Scientist: The target is an HMA domain-containing protein from Bacteroidota, or possibly one domain of it: MQVEVFKTNVKTKKNADMVVNLIKRILPVGKVNFDLEDCDKILRIEANEIQLQSILKLLLDLGFTCTPLE

The starting nanobody, numbered sequentially along its chain, is: QVQLQESGGGLVQPGGSLRLSCAASGSTISDKFVGWYRQAPGKQREPVAISLSPNSAWYAEPVKGRFTISRDNAQNKVYLQMNSLKPEDTAVYYCWLETYDGSFQSWGQGTQVTVSS

In silico complex, binder last:
């Protein structure tokens, strides 16, 4: 199980819920959540295999920025 | 009461094209995820294409470059243009709608697409 974290510009819970629901529908993930209280609006994904480019493209297609941290 | 009605399925030869249509009633599509799933015999229902916004869509890998989803928010319709069809595209295709927060979803009855010689 791998964990990846991303800096995003997702600001609202409504938009975070939308992103989480879509990721879970189309990517093989275990846990997906946002930390919107973090200034970087952190997206955290647990999966057996992190599909980095798919995640980056999905956020961009939804109109958000998304940058891997570490 | 939300209802989704698919049309445009049928029998087509490999390499052919079909255009699926889905008419929604009882809900607007403009503020929702809308798209297409398919289910082949003996397999689980899988997402094929999802309209993310008027200008952006997600496609499953097996259909990228061949299928194009579009929506007409004014007419409350969703379309799937299917080109270069292959036998492995044979399935029942379902129109699908879901609220962004996942609180509600609706499915059509399905339209059969068969790709065979």
């Amino acid at each position: 199980m791998q964990v990846e974290v991303f800096k995003t510009n997702v600001k609202t819970k409504k938009n975070a819920d939308m992103v989480v629901n879509l990721i879970k529908r189309i990517l093989p993930v275990g846990k997906v959540n946002f930390d919107l209280e973090d200034c970087d609006k952190i997206l955290r994904i647990e999966a057996n295999e992190i599909q980095l480019q798919s995640i980056l493209k999905l956020l961009l297609d939804l109109g958000f920025t998304c940058t891997p941290l570490e | 009461q939300v209802q989704l009605q698919e049309s445009g399925g049928g029998l087509v030869q490999p390499g052919g094209s079909l255009r699926l249509s889905c008419a929604a009633s009882g809900s607007t599509i403009s503020d929702k995820f809308v798209g297409w799933y398919r289910q082949a015999p003996g397999k689980q229902r899988e997402p094929v294409a999802i309209s993310l916004s008027p200008n952006s869509a997600w496609y499953a890998e097996p259909v990228k470059g061949r299928f194009t989803i579009s929506r007409d928010n004014a007419q409350n319709k969703v379309y799937l243009q299917m080109n270069s069809l292959k036998p492995e595209d044979t399935a029942v295709y379902y129109c699908w709608l879901e609220t962004y927060d996942g609180s509600f979803q609706s499915w059509g009855q399905g339209t059969q697409v068969t790709v065979s010689s």

Colleague: All the structures and binding changes here are computed predictions, and none is confirmed by measurement.

Scientist: So if I introduce F to Y at position 33 and W to Y at position 58 of the nanobody, does binding go down?

Colleague: Yes, it is predicted to drop, so the starting design remains the incumbent. F33 in CDR1 lies against the target's M18 and L22, and W58 in CDR2 against its I26. Tyrosine hydroxyls may suit these greasy surfaces poorly, but the variant cannot be placed reliably enough to tell.

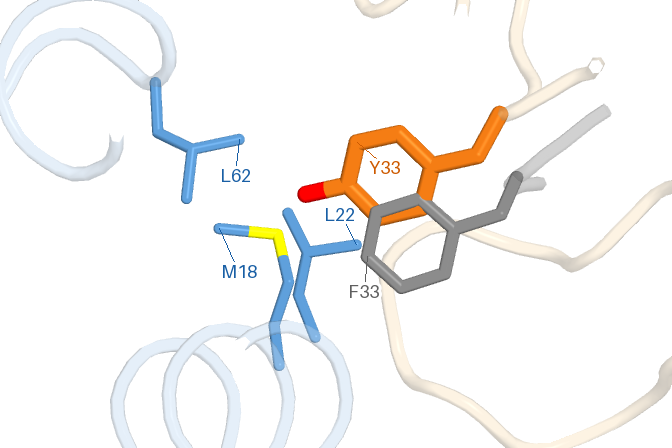
F to Y at position 33 near target M18, L22 and L62, with the old side chain gray, the new one orange and target residues blue. These views use one predicted model apiece and draw its polar contacts as dashes; the text counts only contacts that most of the models share.

Scientist: Assuming a variant with E to L at position 98 and Q to E at position 105 were built, would it beat the incumbent?

Colleague: Most likely, by a wide predicted margin, and it becomes the incumbent. Both positions are in CDR3. E98 gives up its salt bridge to the target's R25, and L98 rests against R25 and N21. Meanwhile, position 105 turns its hydrogen bond with R25 into a salt bridge. The binder's Y37 also gains a hydrogen bond to R25's backbone, and its I50 meets target I26. Arginine has a greasy stem and a charged tip, and this pair plausibly serves both.

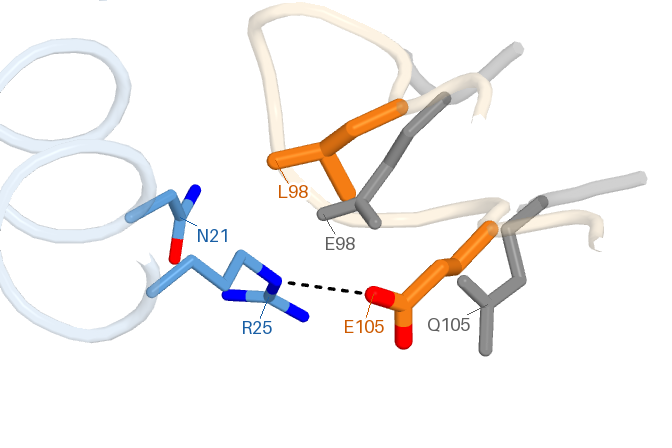
E to L at position 98 and Q to E at position 105, with target N21 and R25.

Scientist: Do L to I at position 98 and Y to R at position 100 strengthen or weaken the complex?

Colleague: They weaken it in the prediction. I98 keeps the target's R25 but loses N21. In CDR3, R100 touches target M18 as tyrosine does, though it brings a charge to a nonpolar partner. The binder's L52 also leaves target L22. Either mutation could be responsible.

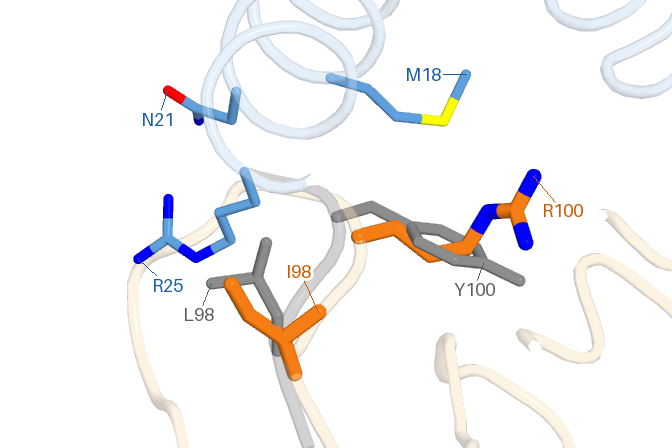
L to I at position 98 and Y to R at position 100, with target M18, N21 and R25.

Scientist: Do Y to F at position 100 and E to R at position 105 make this a weaker binder?

Colleague: Yes, much weaker as modelled, and its placement is uncertain. Phenylalanine keeps the ring that meets the target's M18, whereas R105 puts a positive charge where glutamate pairs with target R25. Repulsion is my suspicion, though the mutations come together.

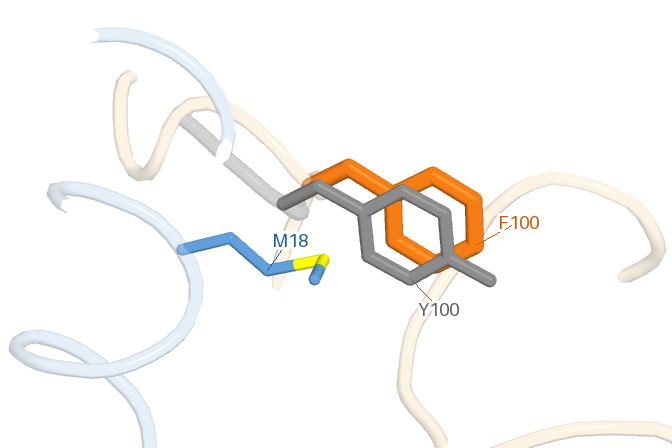
Y to F at position 100 beside target M18, with the variant laid onto the earlier design's pose.

Scientist: If I introduce D to Y at position 101, does binding go down?

Colleague: No, it is predicted to go up, and this variant is the new incumbent. D101 in CDR3 offers a backbone hydrogen bond to the target's N21. Y101 instead lies against target K14 and M18 and hydrogen-bonds to N15, so a long ring with a polar tip seems to suit this helical surface. The binder's S103 now bonds to N21 and its E105 settles against R25, although its L52 loses target L62 and its S56 loses a bond to target D61's backbone.

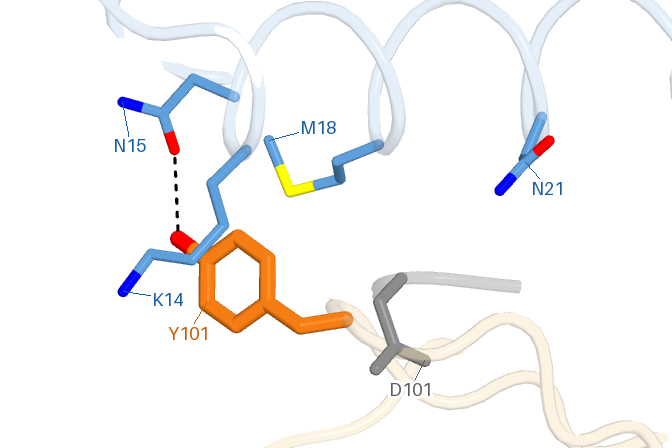
D to Y at position 101, with target K14, N15, M18 and N21.

Scientist: Would a variant with L to E at position 98 and Y to D at position 101 beat the incumbent?

Colleague: Probably not; it is predicted to fall far short. E98 regains the salt bridge to the target's R25, but D101 only grazes target D17 and N21, abandoning K14, N15 and M18. Despite some new contacts elsewhere, the binder's F33 loses target L62 and its P47 loses I26. The salt bridge apparently cannot repay the lost nonpolar contact.

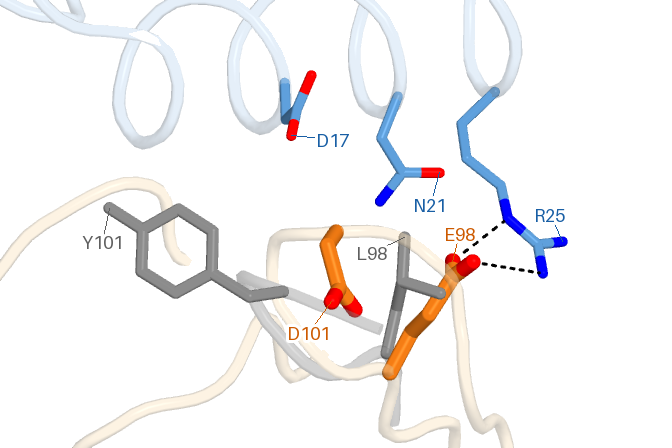
L to E at position 98 and Y to D at position 101 near target D17, N21 and R25, with the old binder laid onto the new pose.

Scientist: Does Y to L at position 100 strengthen or weaken the complex?

Colleague: It weakens it greatly, by prediction. Tyrosine sits against the target's M18, while leucine hardly reaches it, and the binder's S103 loses its bond to target N21. Being hydrophobic seems insufficient here; the ring's reach or flat face probably matters.

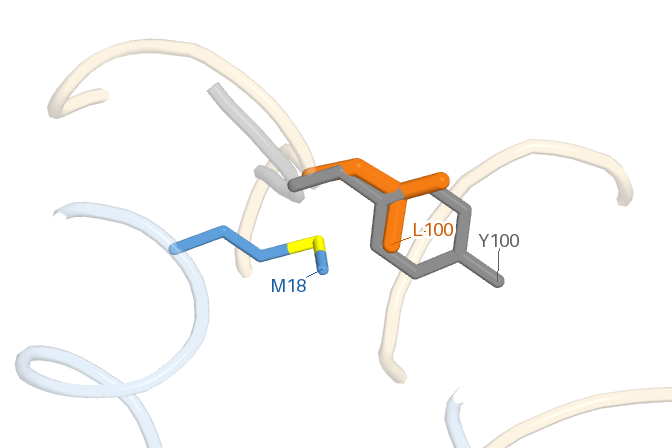
Y to L at position 100, with target M18.

Scientist: Do Y to P at position 100 and Y to D at position 101 make it a weaker binder?

Colleague: Yes, it is expected to be weaker. P100 still contacts the target's M18, but D101 exchanges tyrosine's hold on K14, N15 and M18 for a backbone hydrogen bond to target N21. The binder's S103 loses its own N21 bond. Removing both rings probably leaves too much helix uncovered.

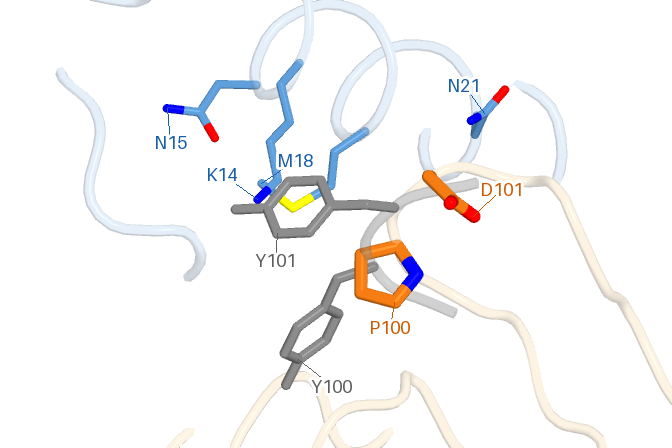
Y to P at position 100 and Y to D at position 101, with target K14, N15, M18 and N21.

Scientist: So if I introduce L to R at position 98 and Y to W at position 100, does binding go down?

Colleague: Yes, predicted binding drops sharply, with no trustworthy arrangement of the complex. Arginine replaces a leucine that touches the target's R25, which could set like charges against each other, and tryptophan adds bulk by target M18. Neither explanation is established.

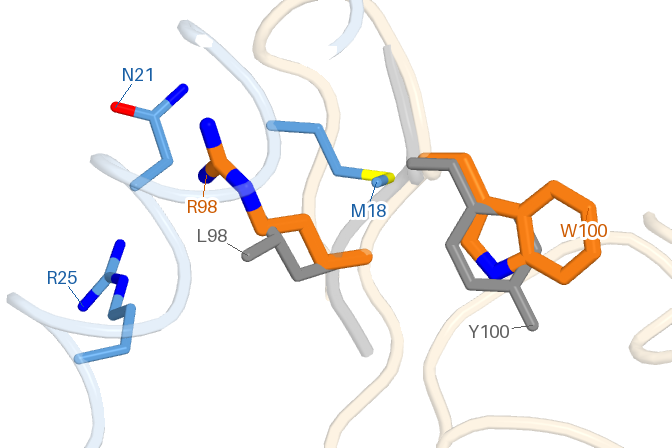
L to R at position 98 and Y to W at position 100, with target M18, N21 and R25.

Scientist: Assuming we built F to D at position 33 with L to Q at position 98, would that beat the incumbent?

Colleague: Probably not; it is computed to be far worse, and its position on the target is unclear. F33 covers the target's M18, L22 and L62, and L98 leans on R25. Both nonpolar contacts would fall to polar residues, and burying aspartate in that greasy patch is likely costly.

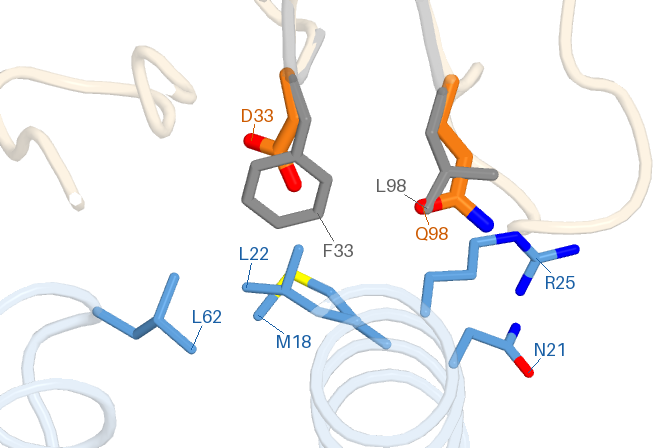
F to D at position 33 and L to Q at position 98 near target M18, N21, L22, R25 and L62, with the variant laid onto the earlier design's pose.

Scientist: Do L to V at position 52 and A to R at position 57 strengthen or weaken the complex?

Colleague: They weaken the modelled complex considerably. In CDR2, L52 touches the target's L58 and D61, while the shorter valine touches L58 and L62. Alanine brushes target K57 and D61; arginine brushes only K57, a like charge. In CDR3, S103 loses its bond to target N21 and E105 fits less closely against R25. These shifts don't clearly explain so large a loss.

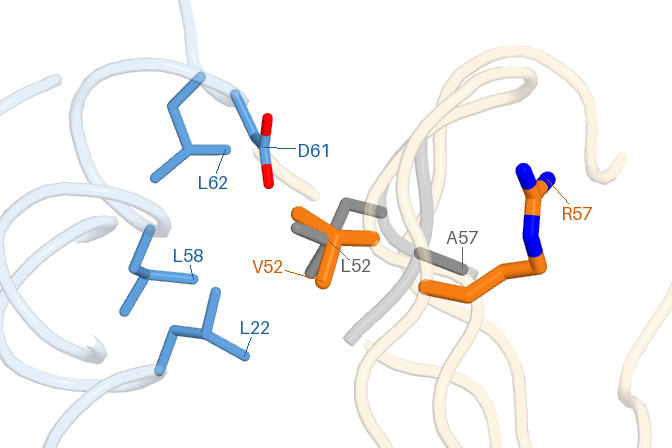
L to V at position 52 and A to R at position 57, with target L22, L58, D61 and L62.

Scientist: Does L to M at position 98 make it a weaker binder?

Colleague: Yes, far weaker in the prediction. Methionine keeps the target's R25 and adds N21, and the binder's Y101 gains a backbone bond to N21. But hydrogen bonds disappear from binder Y37 to R25's backbone, Y101 to N15, and S103 to N21. I infer that leucine's shape helps keep its neighbors seated.

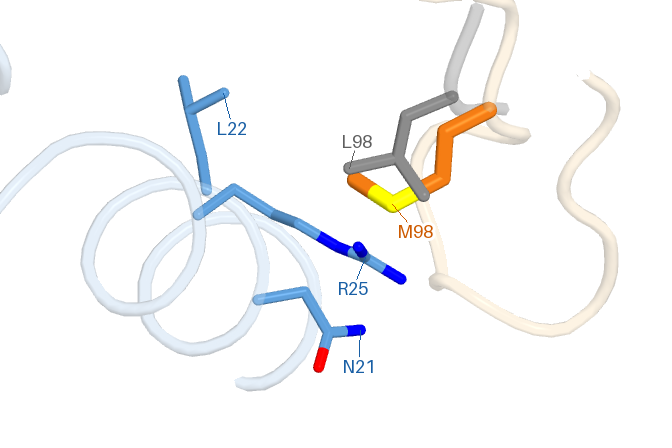
L to M at position 98, with target N21, L22 and R25.

Scientist: If I introduce F to S at position 33 and I to W at position 50, does binding go down?

Colleague: Yes, it is predicted to fall steeply, and no dependable binding geometry emerges. Serine could leave a gap over the target's M18, L22 and L62. Tryptophan could crowd target I26, which I50 in CDR2 already touches. Their effects can't be separated.

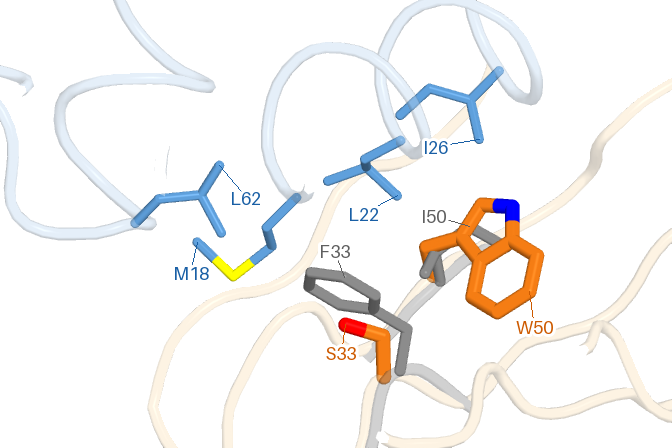
F to S at position 33 and I to W at position 50 near target M18, L22, I26 and L62, with the variant laid onto the earlier design's pose.

Scientist: Would a variant with F to V at position 33 and Y to L at position 101 beat the incumbent?

Colleague: Probably not; it is expected to trail badly, and it cannot be positioned with confidence. Both original rings contact the target's M18. Their smaller replacements may cover less of it, and leucine lacks a hydroxyl to bond with target N15.

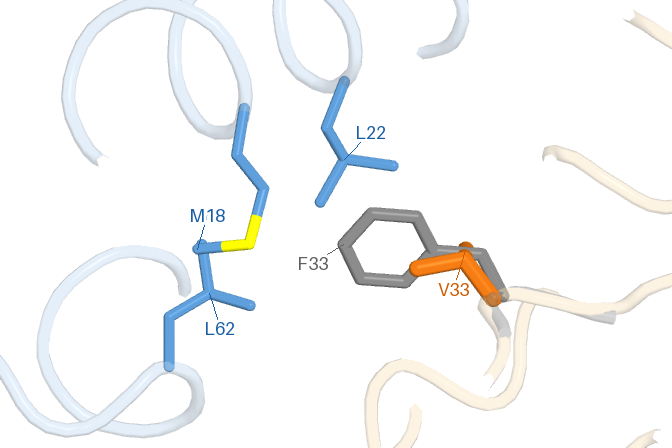
F to V at position 33 near target M18, L22 and L62, with the variant laid onto the earlier design's pose.

Scientist: Does Y to P at position 100, on its own, strengthen or weaken the complex?

Colleague: It weakens it greatly in the prediction. Proline only skims the target's M18, and the binder's E105 loosens against target R25. Proline's milder loss alongside D101, where it keeps the M18 contact, suggests that its fit depends on the neighboring residue.

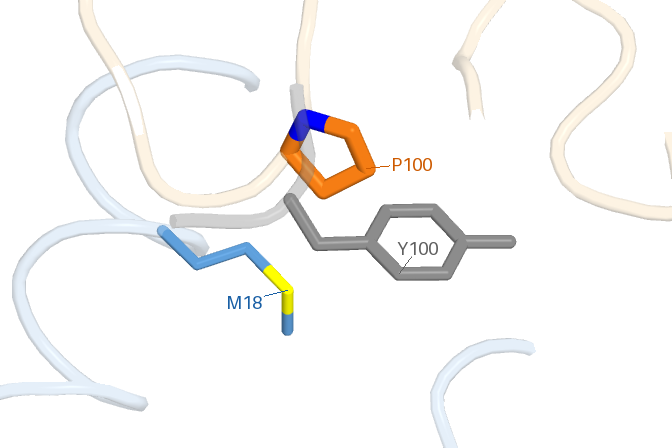
Y to P at position 100, with target M18.

Scientist: Do S to K at position 30 and S to H at position 56 make it a weaker binder?

Colleague: No, it is predicted to be stronger, and it takes over as the incumbent. Position 30 in CDR1 has no lasting target contact either way. In CDR2, S56 scarcely meets the target's D61, whereas H56 rests against it as the binder's L52 lets go. A larger polar ring plausibly suits that aspartate, but K30 may contribute too.

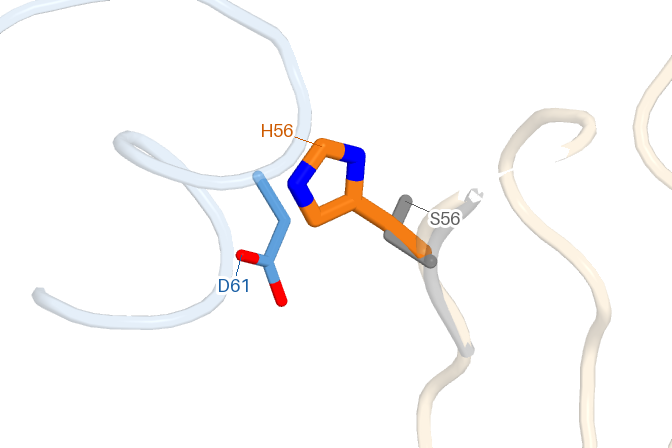
S to H at position 56, with target D61.

Scientist: So if I introduce H to S at position 56 and Y to D at position 101, does binding go down?

Colleague: Yes, the computed binding drops. S56 hydrogen-bonds to the backbone of target D61, and the backbones of the binder's D101 and Y100 bond to target N21. But tyrosine's contacts with K14, N15 and M18 vanish, and binder E105 eases away from R25. The new bonds apparently don't compensate for the rings.

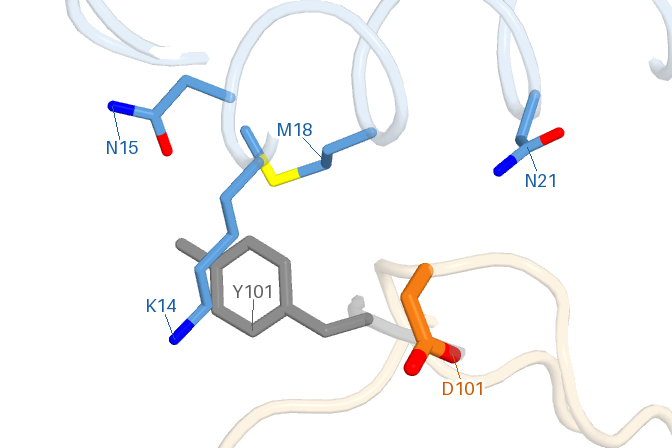
Y to D at position 101, with target K14, N15, M18 and N21.

Scientist: Assuming we built H to N at position 56 with Y to L at position 101, would that beat the incumbent?

Colleague: Probably not; it is predicted to lag far behind, with its placement unresolved. Asparagine offers the target's D61 less surface, and leucine cannot reproduce tyrosine's side-chain bond to target N15. Both L101 variants fare badly, though each carries another mutation.

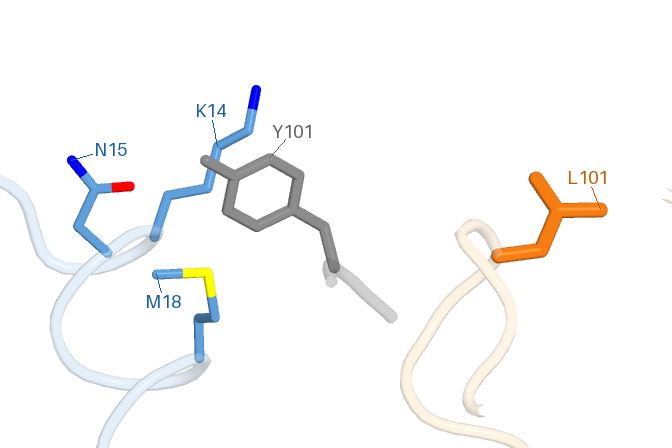
Y to L at position 101 near target K14, N15 and M18, with the variant laid onto the earlier design's pose.

Scientist: Which design is best overall?

Colleague: The one carrying K30, H56, L98, Y101 and E105. It has a confidently modelled interface and is predicted to bind far better than the start: QVQLQESGGGLVQPGGSLRLSCAASGSTIKDKFVGWYRQAPGKQREPVAISLSPNHAWYAEPVKGRFTISRDNAQNKVYLQMNSLKPEDTAVYYCWLLTYYGSFESWGQGTQVTVSS

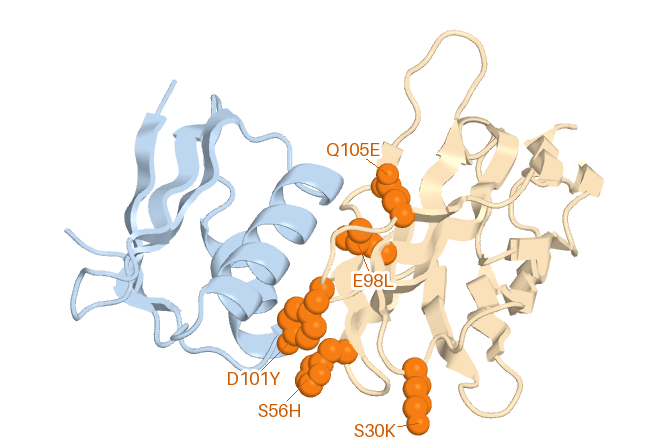
The whole final complex, with the target pale blue, the binder pale orange and side chains that differ from the start as orange spheres.

Scientist: What does this target want from a binder?

Colleague: The predictions favor covering its helical face with rings and well-fitted nonpolar side chains. The binder's F33 covers target M18, L22 and L62, Y100 adds to M18, and Y101 spans K14 and M18 while bonding to N15. Binder L52 meets target L22 and L58, P47 and W58 meet I26, and H56 meets D61. Around the target's R25, they favor binder W96 and L98 alongside it, E105 for its charge, and Y37 bonding to its backbone.

They disfavor leucine or proline at binder position 100, aspartate at 101, and even the similar-looking methionine at 98. Replacing F33 or putting positive charge near target R25 also looks unfavorable, though that evidence comes only from paired mutations.